# Shaping an antibody against a bacterial monooxygenase

A tryptophan sits on a helix of the antibiotic biosynthesis monooxygenase from Rhodobacterales, within a site that also spans loops and strands. This enzyme is our target, and the binder is an antibody Fv.

Target sequence: MKYDADPASIVCLSGELLCSCTDDVAVIKDSLPEHIRLTLDEPGCLSFKVWQTDDALVWRVEESFISSLAFSHHLQRTRASAWWAATEAIPRNYRITGLETSE

Starting design: VH: EVQLQQSGPELVKPGASVKISCKASVNTSTLRALNWVKQSHGKSLEWIGRVSLLRGSSFYNQKFKGRVTLTVDRSSTTAHMELLSLTSEDSAVYYCGRHGYLGEISYWGQGTSVTVSS VL: DIVMTQSPAIMSASLGERVTMTCTASSSVFGEFLHWYQQRPGSSPKLWIYSVSNRASGVPGRFSGRGSGTSYSLTISSMEAEDAATYYCHQDLTSPLTFGGGTKLEIK

This is the structural model for those sequences.
């Protein structure tokens, strides 16, 4: 299967996961490796990085997908995953580009 | 269906504290967290925070951090919200609501009216 | 914080009239993170539309939602008396969760 990569169709998400305590951090550390592996295997995933910042309670998220459809498929898989079940209550501070307009 | 039963109305003096309860009628794997929302005089809705029923972790809107404590008694599936040092601006209806799988608030308690008057 | 601005704040409609109200986000919100609530006077809010366009259980087919990016709308194809209520939009993309100020819909 072949995707035509239109730079204007690329969806980028960036932001933070905001832990309240070290138990939240432990949950992320336990669940994240499988989540990264599965995400990088998704059709249309261009990049996916999640890492702990200098503030131990704050985790950075940077991800990009070839299209809004690819991003929607990512959300569907994520919401059915052990990662989501473990971390969904942890607040996110996200920003998304590539959804409003295409050039 | 999840039902959320909140404690009754509170009439309190400025400077006092209040503790509101929210009891879930069913404890299932789909009831993982509860949100708390403030509504001033039937107008704007303002998110206060969330408590995990699985781990007891509490997450706060920064506007309320330090003034509000969210806790859960997991044995009785009851969440509590405590507001400290009340002023007239805290007079509102306070709701608990189920944190839904898509982040929506899928079921709401009946609300607890708090009136702060001198 | 993402500011959610609803317009109009108050509107009236005759029975049978098509009604559209809007919700504008201060920055882009992916559609799956945008929800609507109905609140009748004296009642708690109820989930009405989730993820832009999905009706919650029991919501009449005359309600629909659409939108993307920063611009969203809720439409009632034919106003009925029971639809008189306040409608709130809500984003859960980013913390803190934020709601619009509401659109109060009255019968003309």

Nothing here is measured: the structures are predicted, and each substitution's effect is inferred from how a model rates the interface. Numbering runs sequentially along each chain. Antibody residues carry VH or VL, and all others belong to the target.

## 1. VH position 50

In CDR-H2, VH Arg50 lies against Ala89 and hydrogen-bonds to its backbone. What happens with isoleucine in its place?

The mutant severely underperforms the starting design in silico, and no reliable pose emerges. Isoleucine probably lacks both the reach and the hydrogen-bond donors for this job.

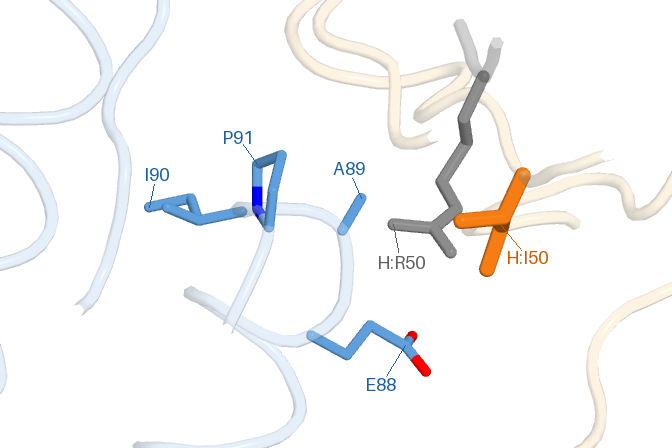
Isoleucine (orange) in place of VH Arg50 (gray), with target residues Glu88 to Pro91 in blue. These views use one predicted model apiece and draw its polar contacts as dashes; the discussion ignores those that don't recur across predictions.

## 2. VH position 59

VH Phe59, also in CDR-H2, nestles among Ser20, Asp24, Ala89, Ile90 and Pro91. How does aspartate fare there?

Predicted binding is far weaker, with no trustworthy pose. A small acid likely suits neither the nonpolar loop nor the negative charge of Asp24.

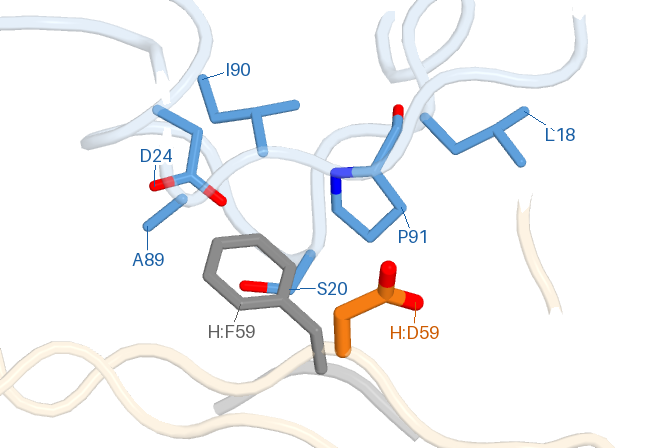
Aspartate in place of VH Phe59, overlaid on the earlier pose near Asp24, Ile90 and Pro91.

## 3. VH 59 and VL 33

What about methionine in place of VH Phe59, together with glutamate in place of VL Phe33, which touches Leu75 from CDR-L1?

This mutant underperforms heavily in silico and cannot be placed with confidence. Losing either ring could be responsible, since both cover nonpolar surface.

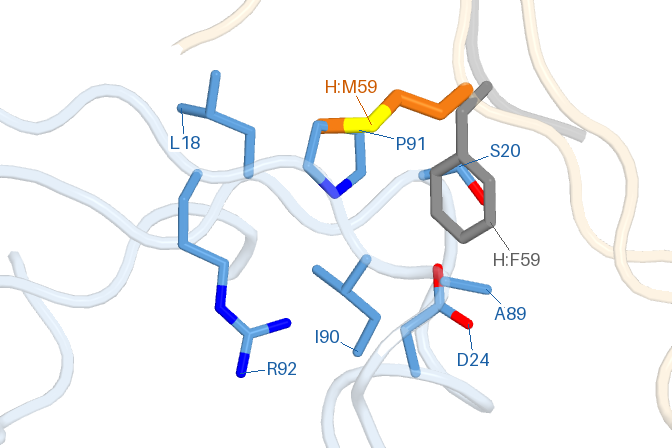
Methionine in place of VH Phe59, overlaid on the earlier pose near Ser20, Ile90 and Pro91.

## 4. VH 33, 58 and 100

VH Ala33 grazes Ala89, VH Ser58 bonds to Ser20 through its own backbone, and VH Gly100 brushes Glu88. What follows from glutamine, threonine and serine in their respective places?

The mutant is predicted to bind much more weakly, and its pose is uncertain. Each substitution adds bulk, so crowding is plausible, but none can be singled out.

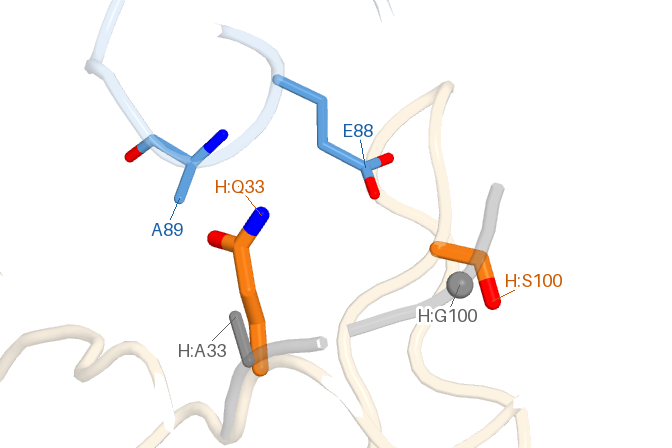
Glutamine in place of VH Ala33 and serine in place of VH Gly100, overlaid on the earlier pose beside Glu88 and Ala89.

## 5. VL position 95

VL Ser95 in CDR-L3 makes a backbone-to-backbone hydrogen bond with Arg92. Does methionine in its place matter?

It underperforms in silico, leaving no dependable pose. Methionine has the same backbone groups, so the cost may lie in accommodating a longer side chain.

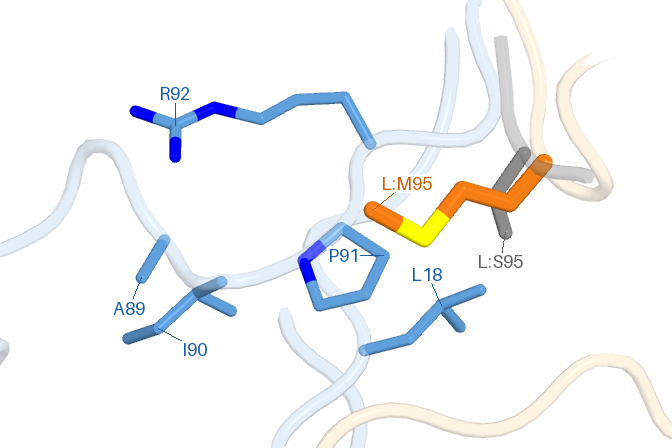
Methionine in place of VL Ser95, overlaid on the earlier pose near Leu18, Pro91 and Arg92.

## 6. VH position 32

VH Arg32 in CDR-H1 rests on Ala85 and forms a salt bridge with Glu88. What does asparagine do in its place?

Predicted binding is essentially unchanged, and the starting design remains the current lead. Asparagine touches and hydrogen-bonds to Glu88, which suggests that a neutral polar partner suffices.

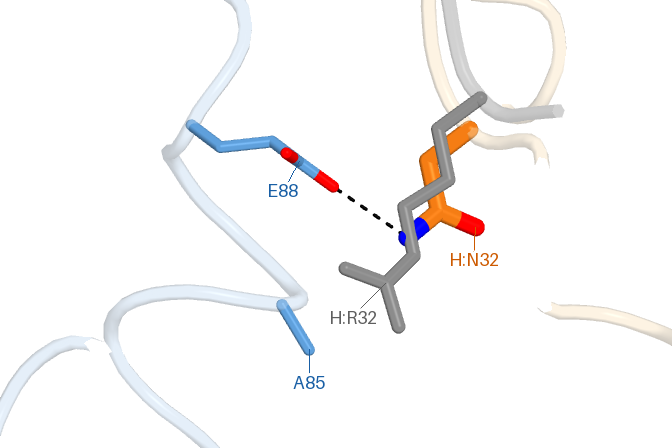
Asparagine in place of VH Arg32, with Ala85 and Glu88.

## 7. VH 100 and VL 30

VH Gly100 in CDR-H3 skims Glu88, while VL Phe30 in CDR-L1 contacts Phe71, Ser72, Leu75, Ile96 and Leu99. What comes of glutamine in place of the glycine and tyrosine in place of the phenylalanine?

The mutant greatly outperforms the starting design in silico and becomes the current lead. VH Gln100 lightly touches Arg79 and Trp84, and VL Tyr30 meets Phe71, Ile96 and Glu100. Nearby, VH His99 gains contact with Trp84, while VL Glu32 loses its salt bridge to Arg79. Either substitution, or both, could supply the gain.

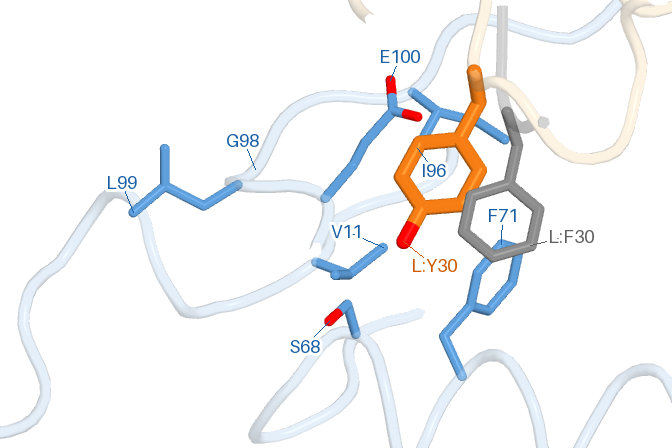
Tyrosine in place of VL Phe30, with Phe71, Ile96 and Glu100.

## 8. VL position 30

With VH Gln100 retained, what if phenylalanine returns in place of VL Tyr30, beside Phe71, Ile96 and Glu100?

Binding is predicted to weaken, so tyrosine stays. Phenylalanine keeps those neighbors and adds Ser68 and Leu75, while VH His99 leaves Trp84. The hydroxyl seems useful in this setting, though the contacts do not show why.

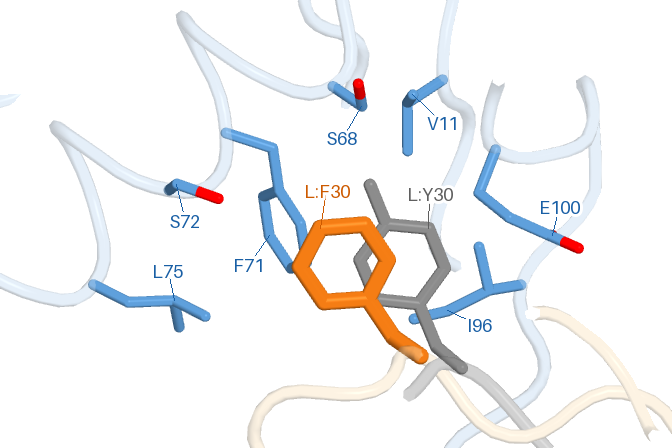
Phenylalanine in place of VL Tyr30, with Ser68, Phe71, Leu75, Ile96 and Glu100.

## 9. VH 52 and 57

In CDR-H2, VH Ser52 just reaches Ala89 and VH Ser57 hydrogen-bonds to Asp24. How do phenylalanine in place of the first and lysine in place of the second perform?

Together they underperform the current lead by a wide margin in silico, with no convincing pose. Lysine could in principle pair with Asp24, but there may be too little room for one or both larger residues.

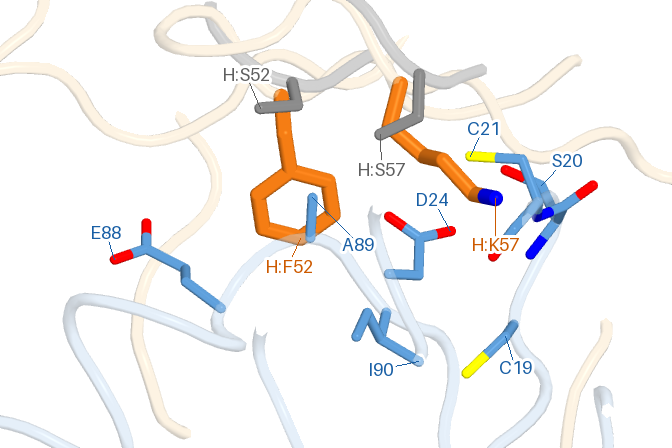
Phenylalanine in place of VH Ser52 and lysine in place of VH Ser57, overlaid on the earlier pose near Asp24 and Ala89.

## 10. VH 32, 52 and 55

VH Arg32 pairs with Glu88, and VH Ser52 grazes Ala89. VH Arg55 forms a salt bridge with Asp24, touches Val27 and bonds to the Ala86 backbone. What if lysine, alanine and glycine take their respective places?

Much weaker binding is predicted, in a different pose. VH Lys32 now pairs with Asp24 and touches Pro91, VH Ala52 meets Leu18, and VH Gly55 finds no lasting partner. Losing the VH Arg55 side chain is a plausible cause, though it is not tested alone.

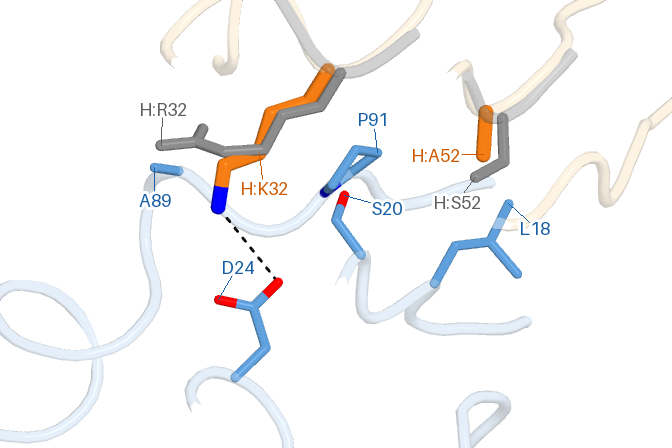
Lysine in place of VH Arg32 and alanine in place of VH Ser52 near Leu18, Asp24 and Pro91, with the old binder overlaid on the new pose.

## 11. VH 101 and VL 95

VH Tyr101 in CDR-H3 bonds to the Leu75 backbone and contacts Leu75, Thr78, Arg79 and Trp84. What results from serine in its place, plus methionine in place of VL Ser95, the backbone partner of Arg92?

In silico, the mutant underperforms sharply. VH Ser101 engages only Trp84, while VL Met95 keeps the backbone bond and touches Leu18 and Pro91. Methionine is already unfavorable alone in the starting design, so the lost ring need not explain the whole drop.

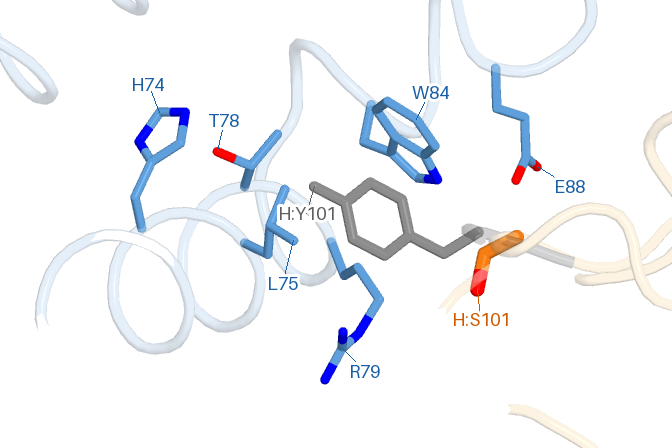
Serine in place of VH Tyr101, with Leu75, Thr78, Arg79 and Trp84.

## 12. VH 102, VL 30 and VL 32

VH Leu102 and VL Glu32 both touch Leu75, and the glutamate also bonds to Ser72. VL Tyr30 lies against Phe71, Ile96 and Glu100. What happens with isoleucine in place of VH Leu102 and phenylalanine in place of both VL residues?

The mutant is predicted to bind more tightly, and all three substitutions enter the current lead. VL Phe32 spreads across Leu75, Gln76 and Arg79, VL Phe30 adds Ser68 and Leu75, and the VH Ile102 backbone bonds to Arg79. Better nonpolar cover around Leu75 may help. Since VL Phe30 alone is unfavorable in mutant 8, the gain presumably depends on one or both of its companions.

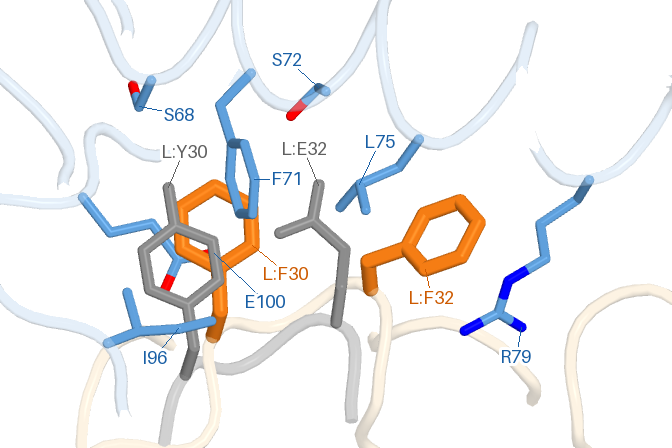
Phenylalanines in place of VL Tyr30 and VL Glu32, with Phe71, Leu75, Arg79 and Ile96.

## 13. VL position 94

VL Thr94 in CDR-L3 touches Asn93 and Tyr94, hydrogen-bonding to the former and to the latter's backbone. What difference does serine make in its place?

It outperforms threonine in silico and is carried forward. The hydrogen bonds persist, although packing against Tyr94 goes. Dropping the methyl group may let the loop sit more comfortably against this strand.

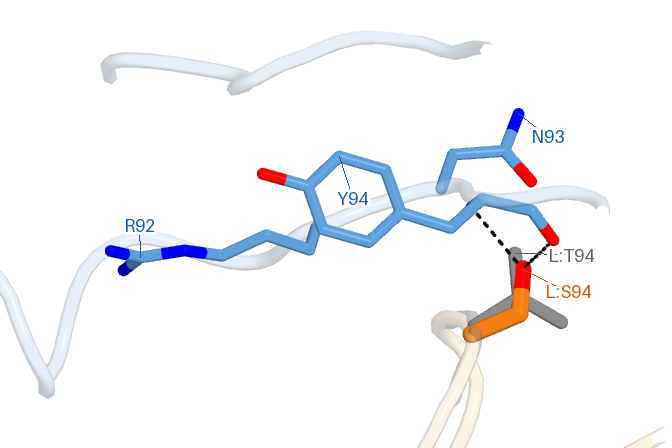
Serine in place of VL Thr94, with Arg92, Asn93 and Tyr94.

## 14. VH position 101

In the current lead, VH Tyr101 only brushes Arg79 and Trp84. What does glycine do in its place?

Predicted binding holds about level, and the current lead keeps its tyrosine. Glycine makes glancing contact with the same residues and Glu88, so the ring appears dispensable in this setting.

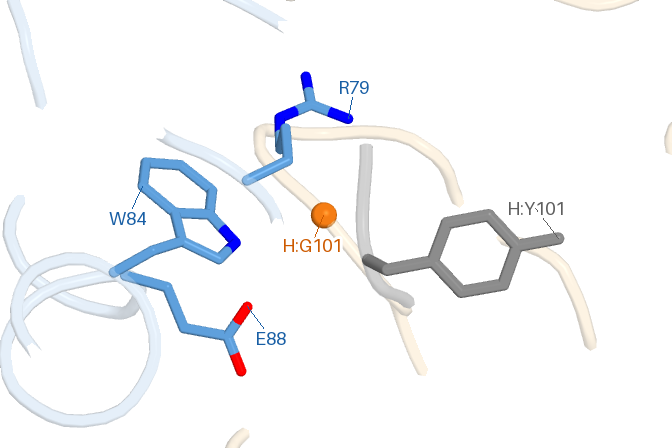
Glycine in place of VH Tyr101, with Arg79, Trp84 and Glu88.

## 15. VH 102, VL 28 and VL 94

VH Ile102 leans on Arg79, VL Ser28 grazes Ile96, and VL Ser94 bonds to Asn93 and Tyr94. How do valine, asparagine and leucine fare in their respective places?

The combination is predicted to bind far more weakly. The pose shifts: VH Val102 scarcely reaches Arg79, VL Asn28 bonds to Glu100, VL Leu94 meets Ile96, and VH Arg50 loses Ala89. Leucine's lack of a hydroxyl may release the strand, but the other substitutions could share the blame.

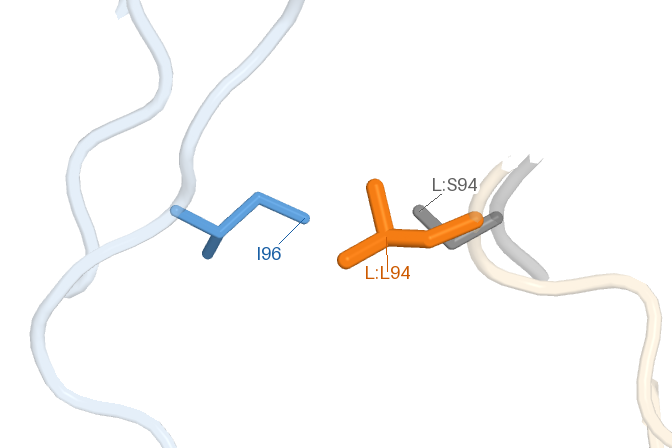
Leucine in place of VL Ser94 near Ile96, with the old binder overlaid on the new pose.

## 16. VH position 59

VH Phe59 now contacts Cys19, Ser20, Asp24, Ala89, Ile90 and Pro91. What happens with leucine, another hydrophobic residue, in its place?

The mutant greatly underperforms the current lead in silico. Leucine retains only Ala89 and Pro91, and VH Arg50 moves its hydrogen bond from the Ala89 backbone to that of Glu88. Together with the other replacements here, this suggests that the ring's size and flat shape matter.

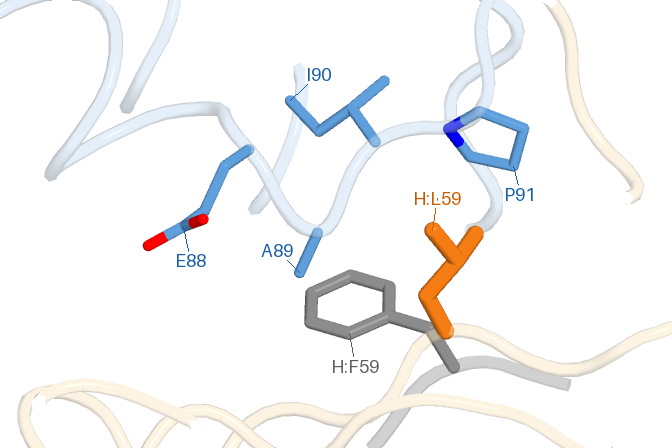
Leucine in place of VH Phe59 near Glu88 to Pro91, with the old binder overlaid on the new pose.

## The resulting design

The best design is mutant 13, which has a confidently modelled interface and is predicted to bind far more tightly than the start. It carries glutamine in place of VH Gly100, isoleucine in place of VH Leu102, phenylalanine in place of VL Glu32 and serine in place of VL Thr94.

Final sequence: VH: EVQLQQSGPELVKPGASVKISCKASVNTSTLRALNWVKQSHGKSLEWIGRVSLLRGSSFYNQKFKGRVTLTVDRSSTTAHMELLSLTSEDSAVYYCGRHQYIGEISYWGQGTSVTVSS VL: DIVMTQSPAIMSASLGERVTMTCTASSSVFGFFLHWYQQRPGSSPKLWIYSVSNRASGVPGRFSGRGSGTSYSLTISSMEAEDAATYYCHQDLSSPLTFGGGTKLEIK

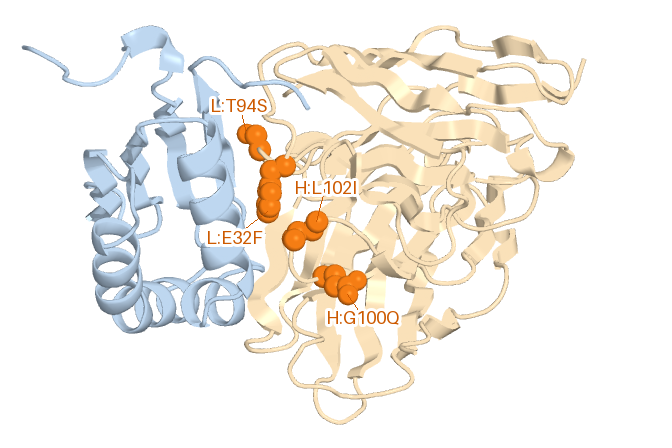
The final complex, with the target in pale blue, the binder in pale orange and side chains that differ from the start as orange spheres.

## What this target wants

At the loop from Ala89 to Pro91, the predictions favor the aromatic ring of VH Phe59 and the long hydrogen-bond donor VH Arg50. They also support keeping VH Arg55 and VH Ser57 beside Asp24, though that evidence comes from combined substitutions.

Around Phe71, Leu75 and Ile96, the favored design presents aromatic rings at VL 30, 32 and 33. Along the strand from Arg92 to Tyr94, small polar serines do best at VL 94 and 95. VH Gln100 and VH Ile102 accompany predicted gains without being credited individually, while VH 32 tolerates asparagine and VH 101 tolerates glycine in the designs where they are tried.

The predictions argue against removing the ring at VH 59, putting a short nonpolar residue at VH 50 or placing methionine at VL 95. More tentatively, they discourage added bulk at VH 33, 52 and 57 and at VL 94.